# A helical minibinder against the repressor Rex

This site on Rex, the redox-sensing transcriptional repressor from Lactobacillales, poses a mixed chemical problem: a binder must cover leucine-rich helices while accommodating the polar loops and charged side chains around them. Every structure and binding outcome here comes from computation, not experiment.

Target sequence: LTNVALVGVGNLGRALLNYNFKRSNNIRISCAFDINKEITGRILSGVPVYDMKDLKQQLSDQQISIAILTVPSTAAQKTTDEMVDAGVKGIMNFTPIRLSAPASVRVQNVDLATELQTLIYFLDSERQKNDEL

Starting binder: SGLMDLLRGMAKFFLEQAAEMIIERYGKKITNREIMLAGDEAERLLEGYLNRVAEREAESPAELKAAKKLAKKLAKQVKKKLRKKLRKAAQ

Predicted structure:
């Protein structure tokens, strides 16, 4: 069983906390992080939500090095930089953003992110075909 | 149930990110043809993805059937909402 952090507690993040891989995985979300003061300090679906400023301390205290990233695309790289500064070594990226991180940090793009990227590729390809007419 | 809520959260996230990405990349220059195609392709990709999640995570045939029915409904909703967002951005 591997404990991971969830970074971003929006609609998808809340759905992941509620689901929490209980059925079929060796992964458990044991802590969550957000910048929204209205939800930090709460426990959602049995998982405490901390302020992003506490990321480094909580990762160290809980011996967690892998985080799930579900923030909006506009915040994805900035949040990644904060996660790297906090000592994250693995990122499960749900966003469609190609993240920049040091070689020491592994970024894995999950299937949902791939579908979003495929949509953009499809539209680029259609525009190219239309330009040829 | 937890699976159904997961599918709904994934669909909403997909819609939000798809709209943001397409508007950022194409902005006001997106054509009506491209808006229609974006909706169609988003529906196809999202339904396929949600079906795969349902196949992995459903605990019974009844749950799988319900999840696939929901996936189809969510994908159709995302198509319509994405097109609406893109039309508004093109104005």
């Amino acid at each position: 069983l591997t404990n991971v952090a969830l970074v971003g507690v929006g609609n998808l993040g809340r759905a992941l906390l509620n689901y929490n891989f209980k059925r079929s995985n060796n992964i458990r979300i044991s802590c969550a992080f957000d910048i929204n003061k209205e939800i930090t300090g709460r426990i959602l679906s049995g998982v405490p939500v901390y302020d992003m400023k506490d990321l480094k301390q909580q990762l160290s205290d809980q011996q967690i090095s892998i985080a799930i990233l579900t923030v909006p695309s506009t915040a994805a790289q900035k949040t990644t930089d904060e996660m790297v500064d906090a000592g994250v070594k693995g990122i499960m990226n749900f966003t469609p953003i190609r993240l920049s991180a040091p070689a020491s940090v592994r970024v894995q793009n999950v299937d949902l992110a791939t579908e979003l990227q495929t949509l953009i590729y499809f539209l680029d390809s259609e525009r190219q075909k239309n330009d040829e007419l | 149930s937890g699976l159904m809520d997961l599918l709904r959260g994934m669909a909403k996230f997909f819609l939000e990110q798809a709209a943001e990405m397409i508007i950022e990349r194409y902005g006001k220059k997106i054509t009506n043809r491209e808006i229609m195609l974006a909706g169609d392709e988003a529906e196809r990709l999202l339904e396929g993805y949600l079906n795969r999640v349902a196949e992995r995570e459903a605990e019974s045939p009844a749950e799988l059937k319900a999840a696939k029915k929901l996936a189809k409904k969510l994908a159709k909703q995302v198509k319509k909402k994405l097109r609406k967002k893109l039309r508004k951005a093109a104005q």

Each step mutates the incumbent, the best design so far, and its mutations carry forward only if predicted binding improves. Mutations are always in the binder, and the target's residues are marked Rex.

## Helix 1 and the loop after helix 2

Step 1, Ala18Leu, lowers predicted affinity. This helix 1 alanine only grazes Rex Leu116 and Leu119, whereas leucine presses against both and Rex Ile120. Binder Phe14 loses Rex Glu115 and Leu119, suggesting that the added bulk displaces a neighbour.

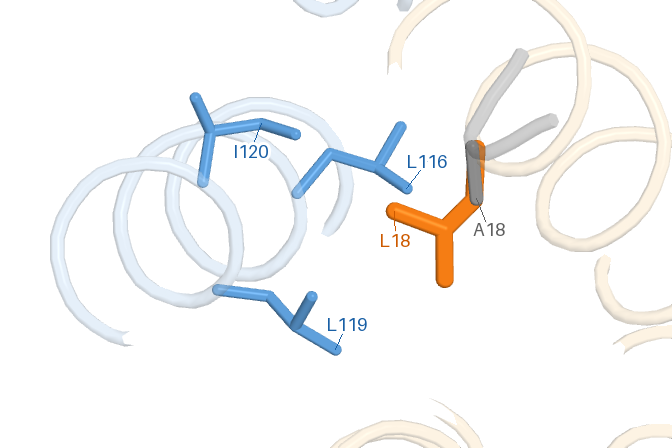
Ala18Leu beside Rex Leu116, Leu119 and Ile120, with the old side chain gray, the new one orange and target residues blue. Each close-up shows one of several predicted models, with close polar atoms joined by dashes; the text counts only contacts that most of the models share.

Step 2, Glu59Asp, leaves predicted affinity about the same. The shorter loop residue keeps the salt bridge to Rex Arg23, so either acid seems to reach.

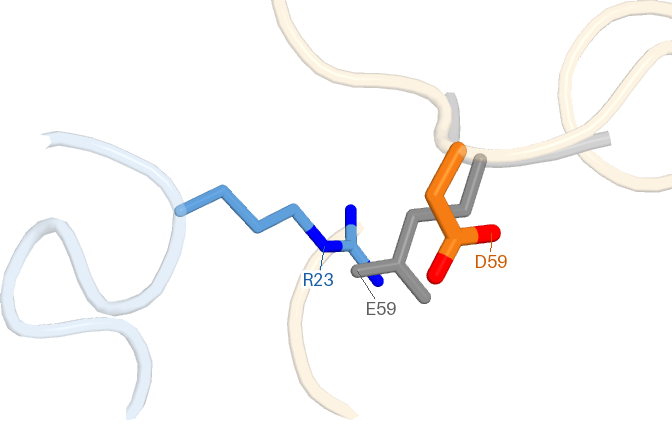
Glu59Asp beside Rex Arg23.

Step 3, Phe13Trp, is predicted to bind about as well as the incumbent. The larger ring on helix 1 retains Rex Leu12, Thr95 and Leu112 and trades Rex Phe94 for Val71, apparently an even exchange.

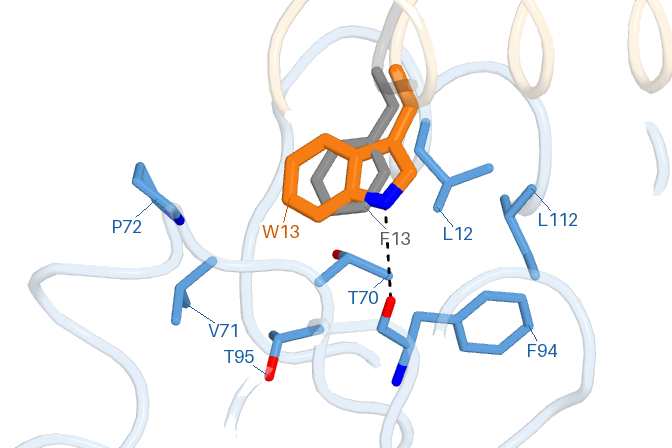
Phe13Trp among Rex Leu12, Val71, Phe94, Thr95 and Leu112.

## Helix 2 and the flanks

In step 4, Arg33Leu+Leu37His+Ala38Val is predicted to bind worse. On helix 2, position 33 gives up its salt bridge to Rex Glu126, although His37 hydrogen-bonds to that acid. Val38 reaches Rex Leu119 as binder Ile22 loses it. Either lost charge pairing or crowding could be responsible.

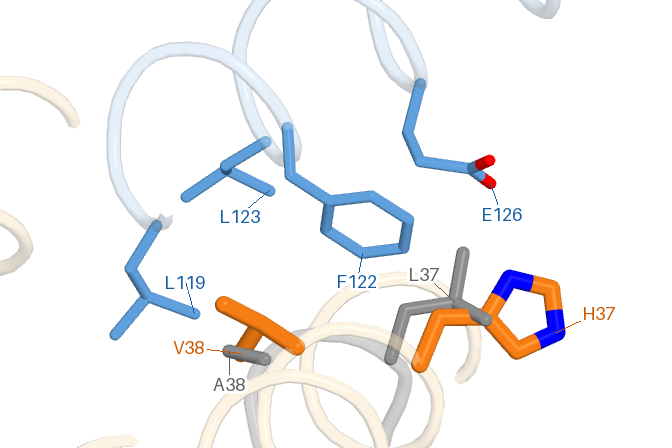
Leu37His and Ala38Val with Rex Leu119, Phe122, Leu123 and Glu126.

Step 5, Leu6Met+Ile30Tyr+Glu41Lys, is less likely to bind, by the model. Position 6 in helix 1 keeps Rex Tyr19 but lets go of Rex Ala15 and Leu16. Loop position 30 stays marginal, while Lys41 reverses a charge beside Rex Leu119 and Phe122. The costs cannot be separated.

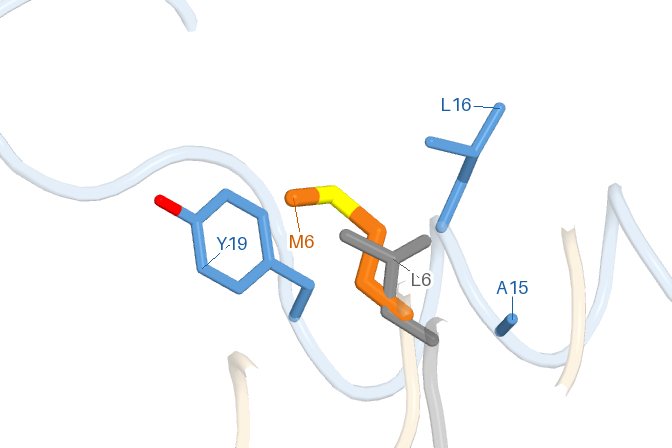
Leu6Met with Rex Ala15, Leu16 and Tyr19.

With Ala38Trp in step 6, predicted affinity is far lower. Alanine sits against Rex Leu123. Tryptophan adds Rex Phe122, but binder Met21 and Ile22 lose Rex Leu116 and Leu119, respectively. The big ring probably wedges the helices apart.

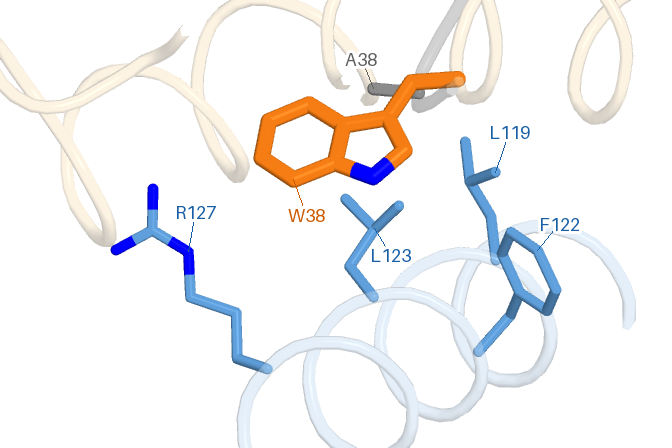
Ala38Trp with Rex Leu119, Phe122, Leu123 and Arg127.

## The aromatic face of helix 1

Step 7, Leu6Glu+Phe13Ile+Phe14Arg, is predicted to bind worse. The binder shifts: Glu6 pairs with Rex Arg23, Ile13 moves onto Rex Ala15, Leu16 and Tyr19, and Arg14 retains only Rex Leu112. Binder Gln17 loses its hydrogen bonds to Rex Ser73. Together, the original hydrophobic residues likely hold the helix in register.

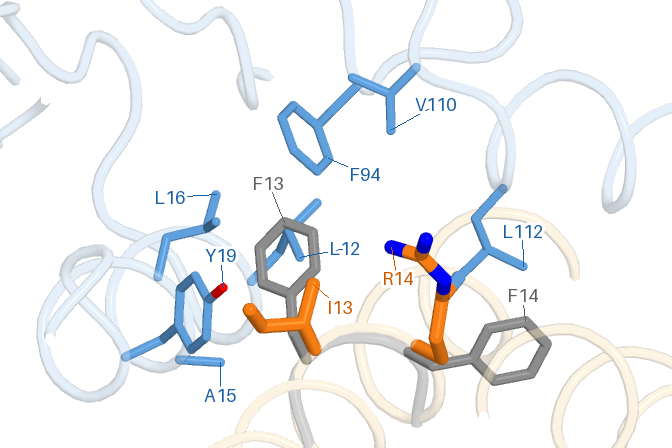
Phe13Ile and Phe14Arg near Rex Leu12, Tyr19 and Leu112, with the old binder laid onto the new pose.

Step 8, Phe13Tyr, is predicted to bind better and becomes the incumbent. The ring stays on Rex Leu12 and Leu112, gives up Rex Phe94 and Thr95, and gains a hydrogen bond to the backbone of Rex Val71. Tryptophan reaches that loop residue without bonding or benefit, so the hydroxyl is the likely source of the gain.

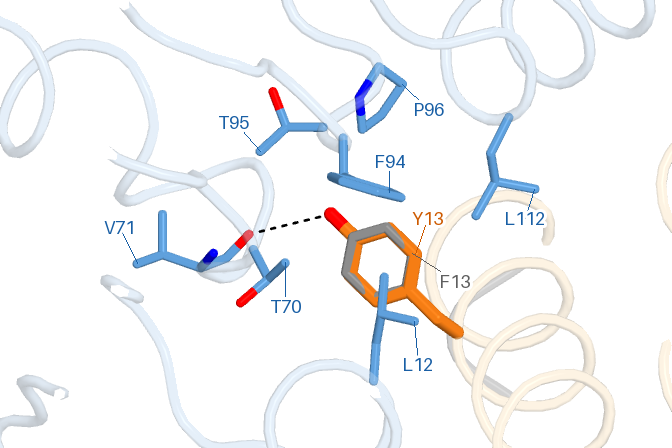
Phe13Tyr among Rex Leu12, Val71, Phe94 and Leu112.

Step 9, Met10Gln+Tyr26Phe+Met36Glu, makes little difference to predicted affinity. Gln10 lies more firmly against Rex Leu12 and Leu112. Phe26 forfeits hydrogen bonds to Rex Leu123 and Asp124 but rests against both, and position 36 in helix 2 remains off the interface. Small effects may cancel.

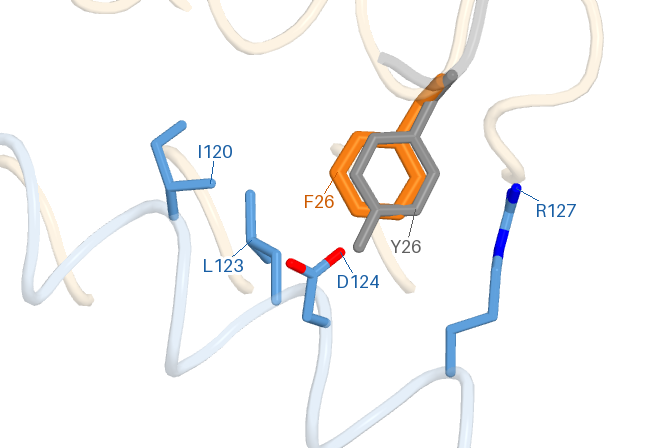
Tyr26Phe with Rex Leu123, Asp124 and Arg127.

## Around Rex Leu119

In step 10, Ala38Val+Glu41Gln+Glu57Met lowers predicted affinity. Val38 again meets Rex Leu119 while binder Ile22 loses it. Gln41 keeps the same partners, and Met57, late in helix 2, drops the hydrogen bond to Rex Tyr19. Any of these mutations may contribute.

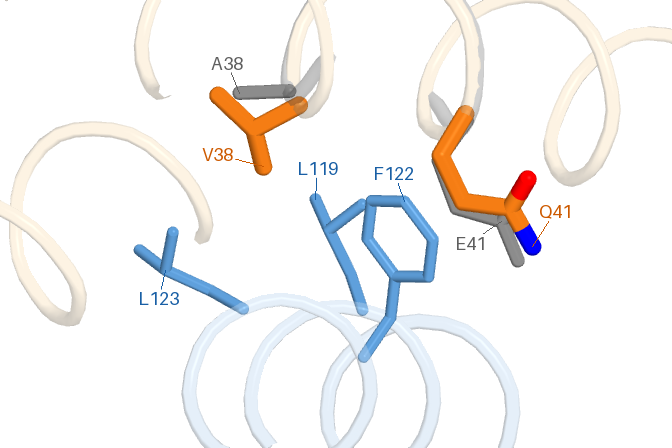
Ala38Val and Glu41Gln with Rex Leu119, Phe122 and Leu123.

Step 11 repeats Ala18Leu, now alongside binder Tyr13, and the design is less likely to bind, by the model. Leucine again settles on Rex Leu116 and Leu119 as binder Phe14 loses Rex Glu115 and Leu119, strengthening the case for crowding.

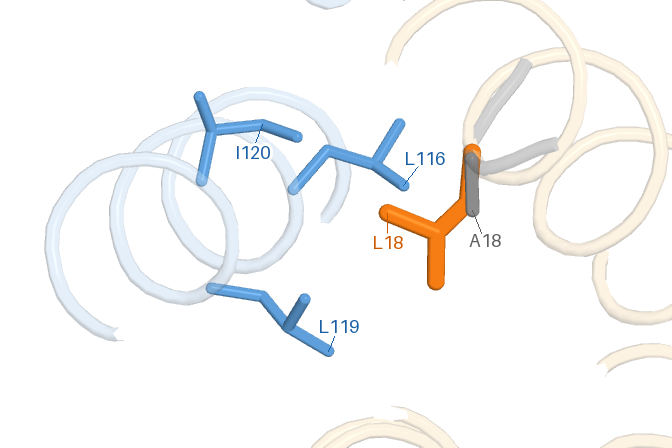
Ala18Leu with Rex Leu116, Leu119 and Ile120.

Step 12, Glu41Gln alone, is predicted to bind worse. Acid and amide both lie against Rex Leu119 and Phe122, and only binder Leu37's contact with Rex Phe122 disappears. The contacts explain little, but a preference for negative charge would also fit steps 5 and 10.

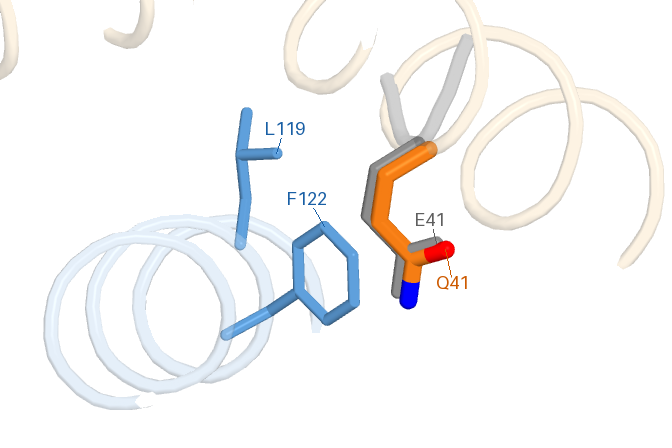
Glu41Gln beside Rex Leu119 and Phe122.

## The polar rim and the hydrophobic centre

In step 13, Lys12Gln+Glu20Gln+Tyr26Phe raises predicted affinity, and all three helix 1 mutations join the incumbent. Position 12 still touches Rex Asn11, and position 20 still skims Rex Ser73 and Thr74. Phe26 lies against Rex Leu123, Asp124 and Arg127 without tyrosine's hydrogen bonds, as in the neutral step 9. These contacts neither explain the gain nor single out a mutation.

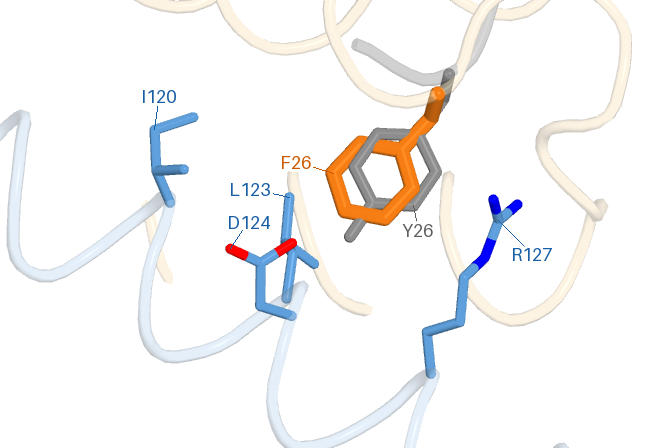
Tyr26Phe among Rex Ile120, Leu123, Asp124 and Arg127.

After Gln17Glu in step 14, predicted affinity is essentially unchanged. Glutamate preserves the hydrogen bonds from helix 1 to the side chain and backbone of Rex Ser73 and adds contact with Rex Pro72. An acceptor of this length seems sufficient, charged or not.

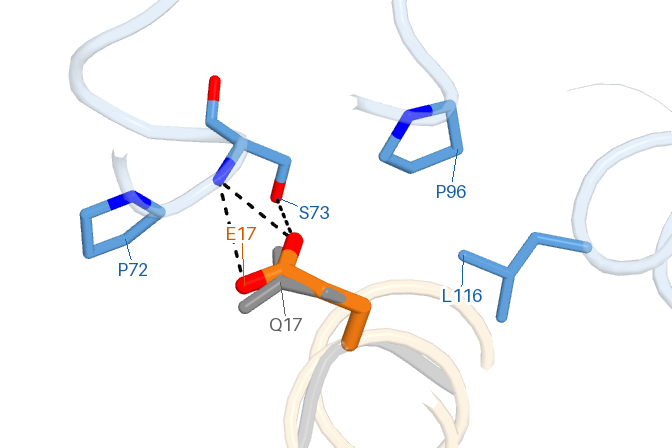
Gln17Glu with Rex Pro72, Ser73, Pro96 and Leu116.

Step 15, Leu37Tyr, is predicted to bind far worse. Leucine leans on Rex Glu126, and tyrosine extends to Rex Phe122 and Leu123 as well. Binder Ile22 and Glu41 both lose Rex Leu119, so the ring may prop the interface open.

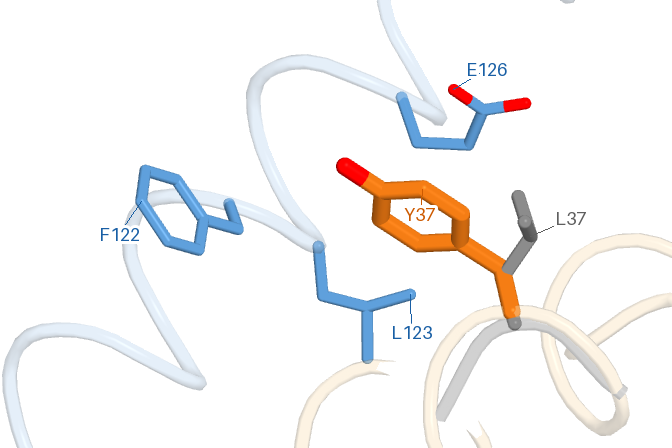
Leu37Tyr with Rex Phe122, Leu123 and Glu126.

Step 16, Met10Ile, is about as likely to bind as the incumbent, by the model. Both side chains reach Rex Leu112 from helix 1, suggesting a position tolerant of shape.

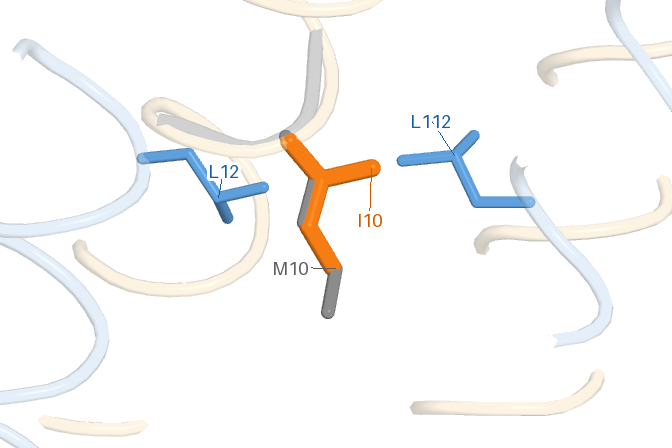
Met10Ile near Rex Leu12 and Leu112.

With Phe14Tyr in step 17, predicted affinity is lower. The ring keeps Rex Leu112, Glu115, Leu116 and Leu119 and adds a hydrogen bond to the backbone of Rex Glu115. The contacts show no loss, but burying a hydroxyl among leucines may cost more than the bond repays.

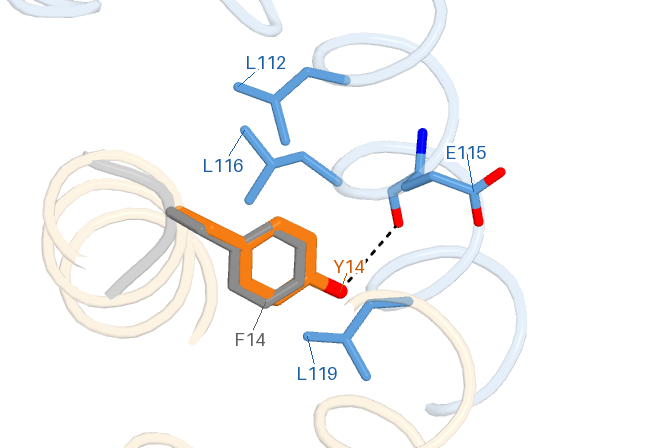
Phe14Tyr among Rex Leu112, Glu115, Leu116 and Leu119.

Step 18, Glu16Asp, leaves predicted affinity roughly level. This helix 1 glutamate only brushes Rex Asn11 and aspartate makes no lasting contact, so there is probably little to lose.

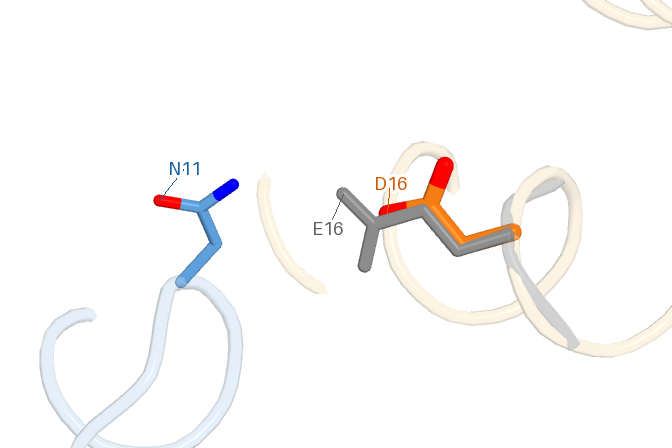
Glu16Asp near Rex Asn11.

Step 19, Phe14Leu+Met21Ile+Glu34Tyr, is predicted to bind worse. Leu14 falls short of Rex Glu115 and Leu119, while Ile21 adds Rex Ser73. On helix 2, Tyr34 replaces a salt bridge to Rex Arg127 with hydrogen bonds to Rex Glu126 and Asn130. Thinner central packing and the lost ion pair are both plausible causes.

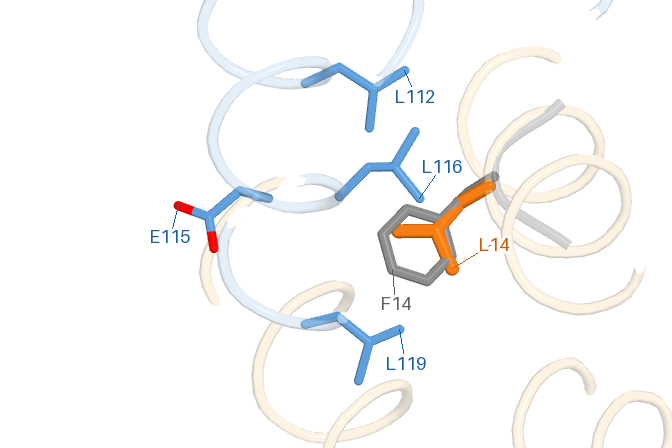
Phe14Leu among Rex Leu112, Glu115, Leu116 and Leu119.

## The whole interface

The best design comes from step 13 and carries Lys12Gln+Phe13Tyr+Glu20Gln+Tyr26Phe. It is predicted to bind better than the starting binder, with a confidently modelled interface.

Final binder: SGLMDLLRGMAQYFLEQAAQMIIERFGKKITNREIMLAGDEAERLLEGYLNRVAEREAESPAELKAAKKLAKKLAKQVKKKLRKKLRKAAQ

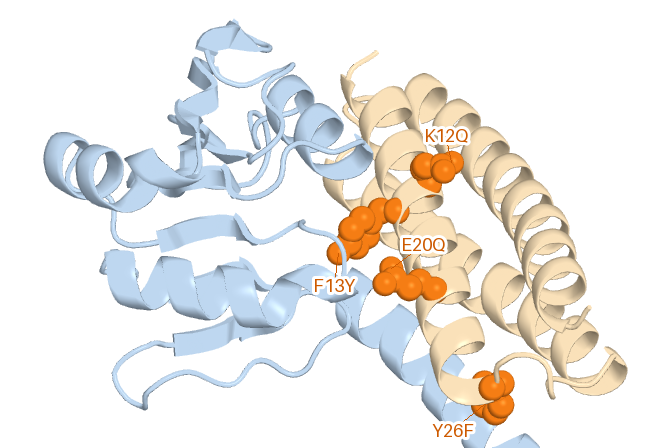
The final complex, with Rex pale blue, the binder pale orange and side chains that differ from the start as orange spheres.

The predictions favor a closely fitted hydrophobic face over Rex Leu112, Leu116, Leu119 and Leu123, built around binder Phe14 and Ile22. They prefer phenylalanine at position 14, among the leucines, but tyrosine at 13, where a hydroxyl can reach loop backbone. Alanine suits positions 18 and 38, leucine suits 37, and glutamate suits 41.

Around this core, the favored design keeps binder Leu6 on its hydrophobic patch, a hydrogen-bond acceptor at 17, and salt bridges from binder Arg33, Glu34 and an acid at 59. The evidence for positions 6, 33 and 34 comes only from combined mutations, as does that for Gln12, Gln20 and Phe26.

The predictions disfavor removing the acid at 41, replacing the phenylalanine at 14 and, above all, adding bulk at 18, 37 or 38, where larger side chains gain contacts of their own while other binder residues lose hold of Rex Leu119.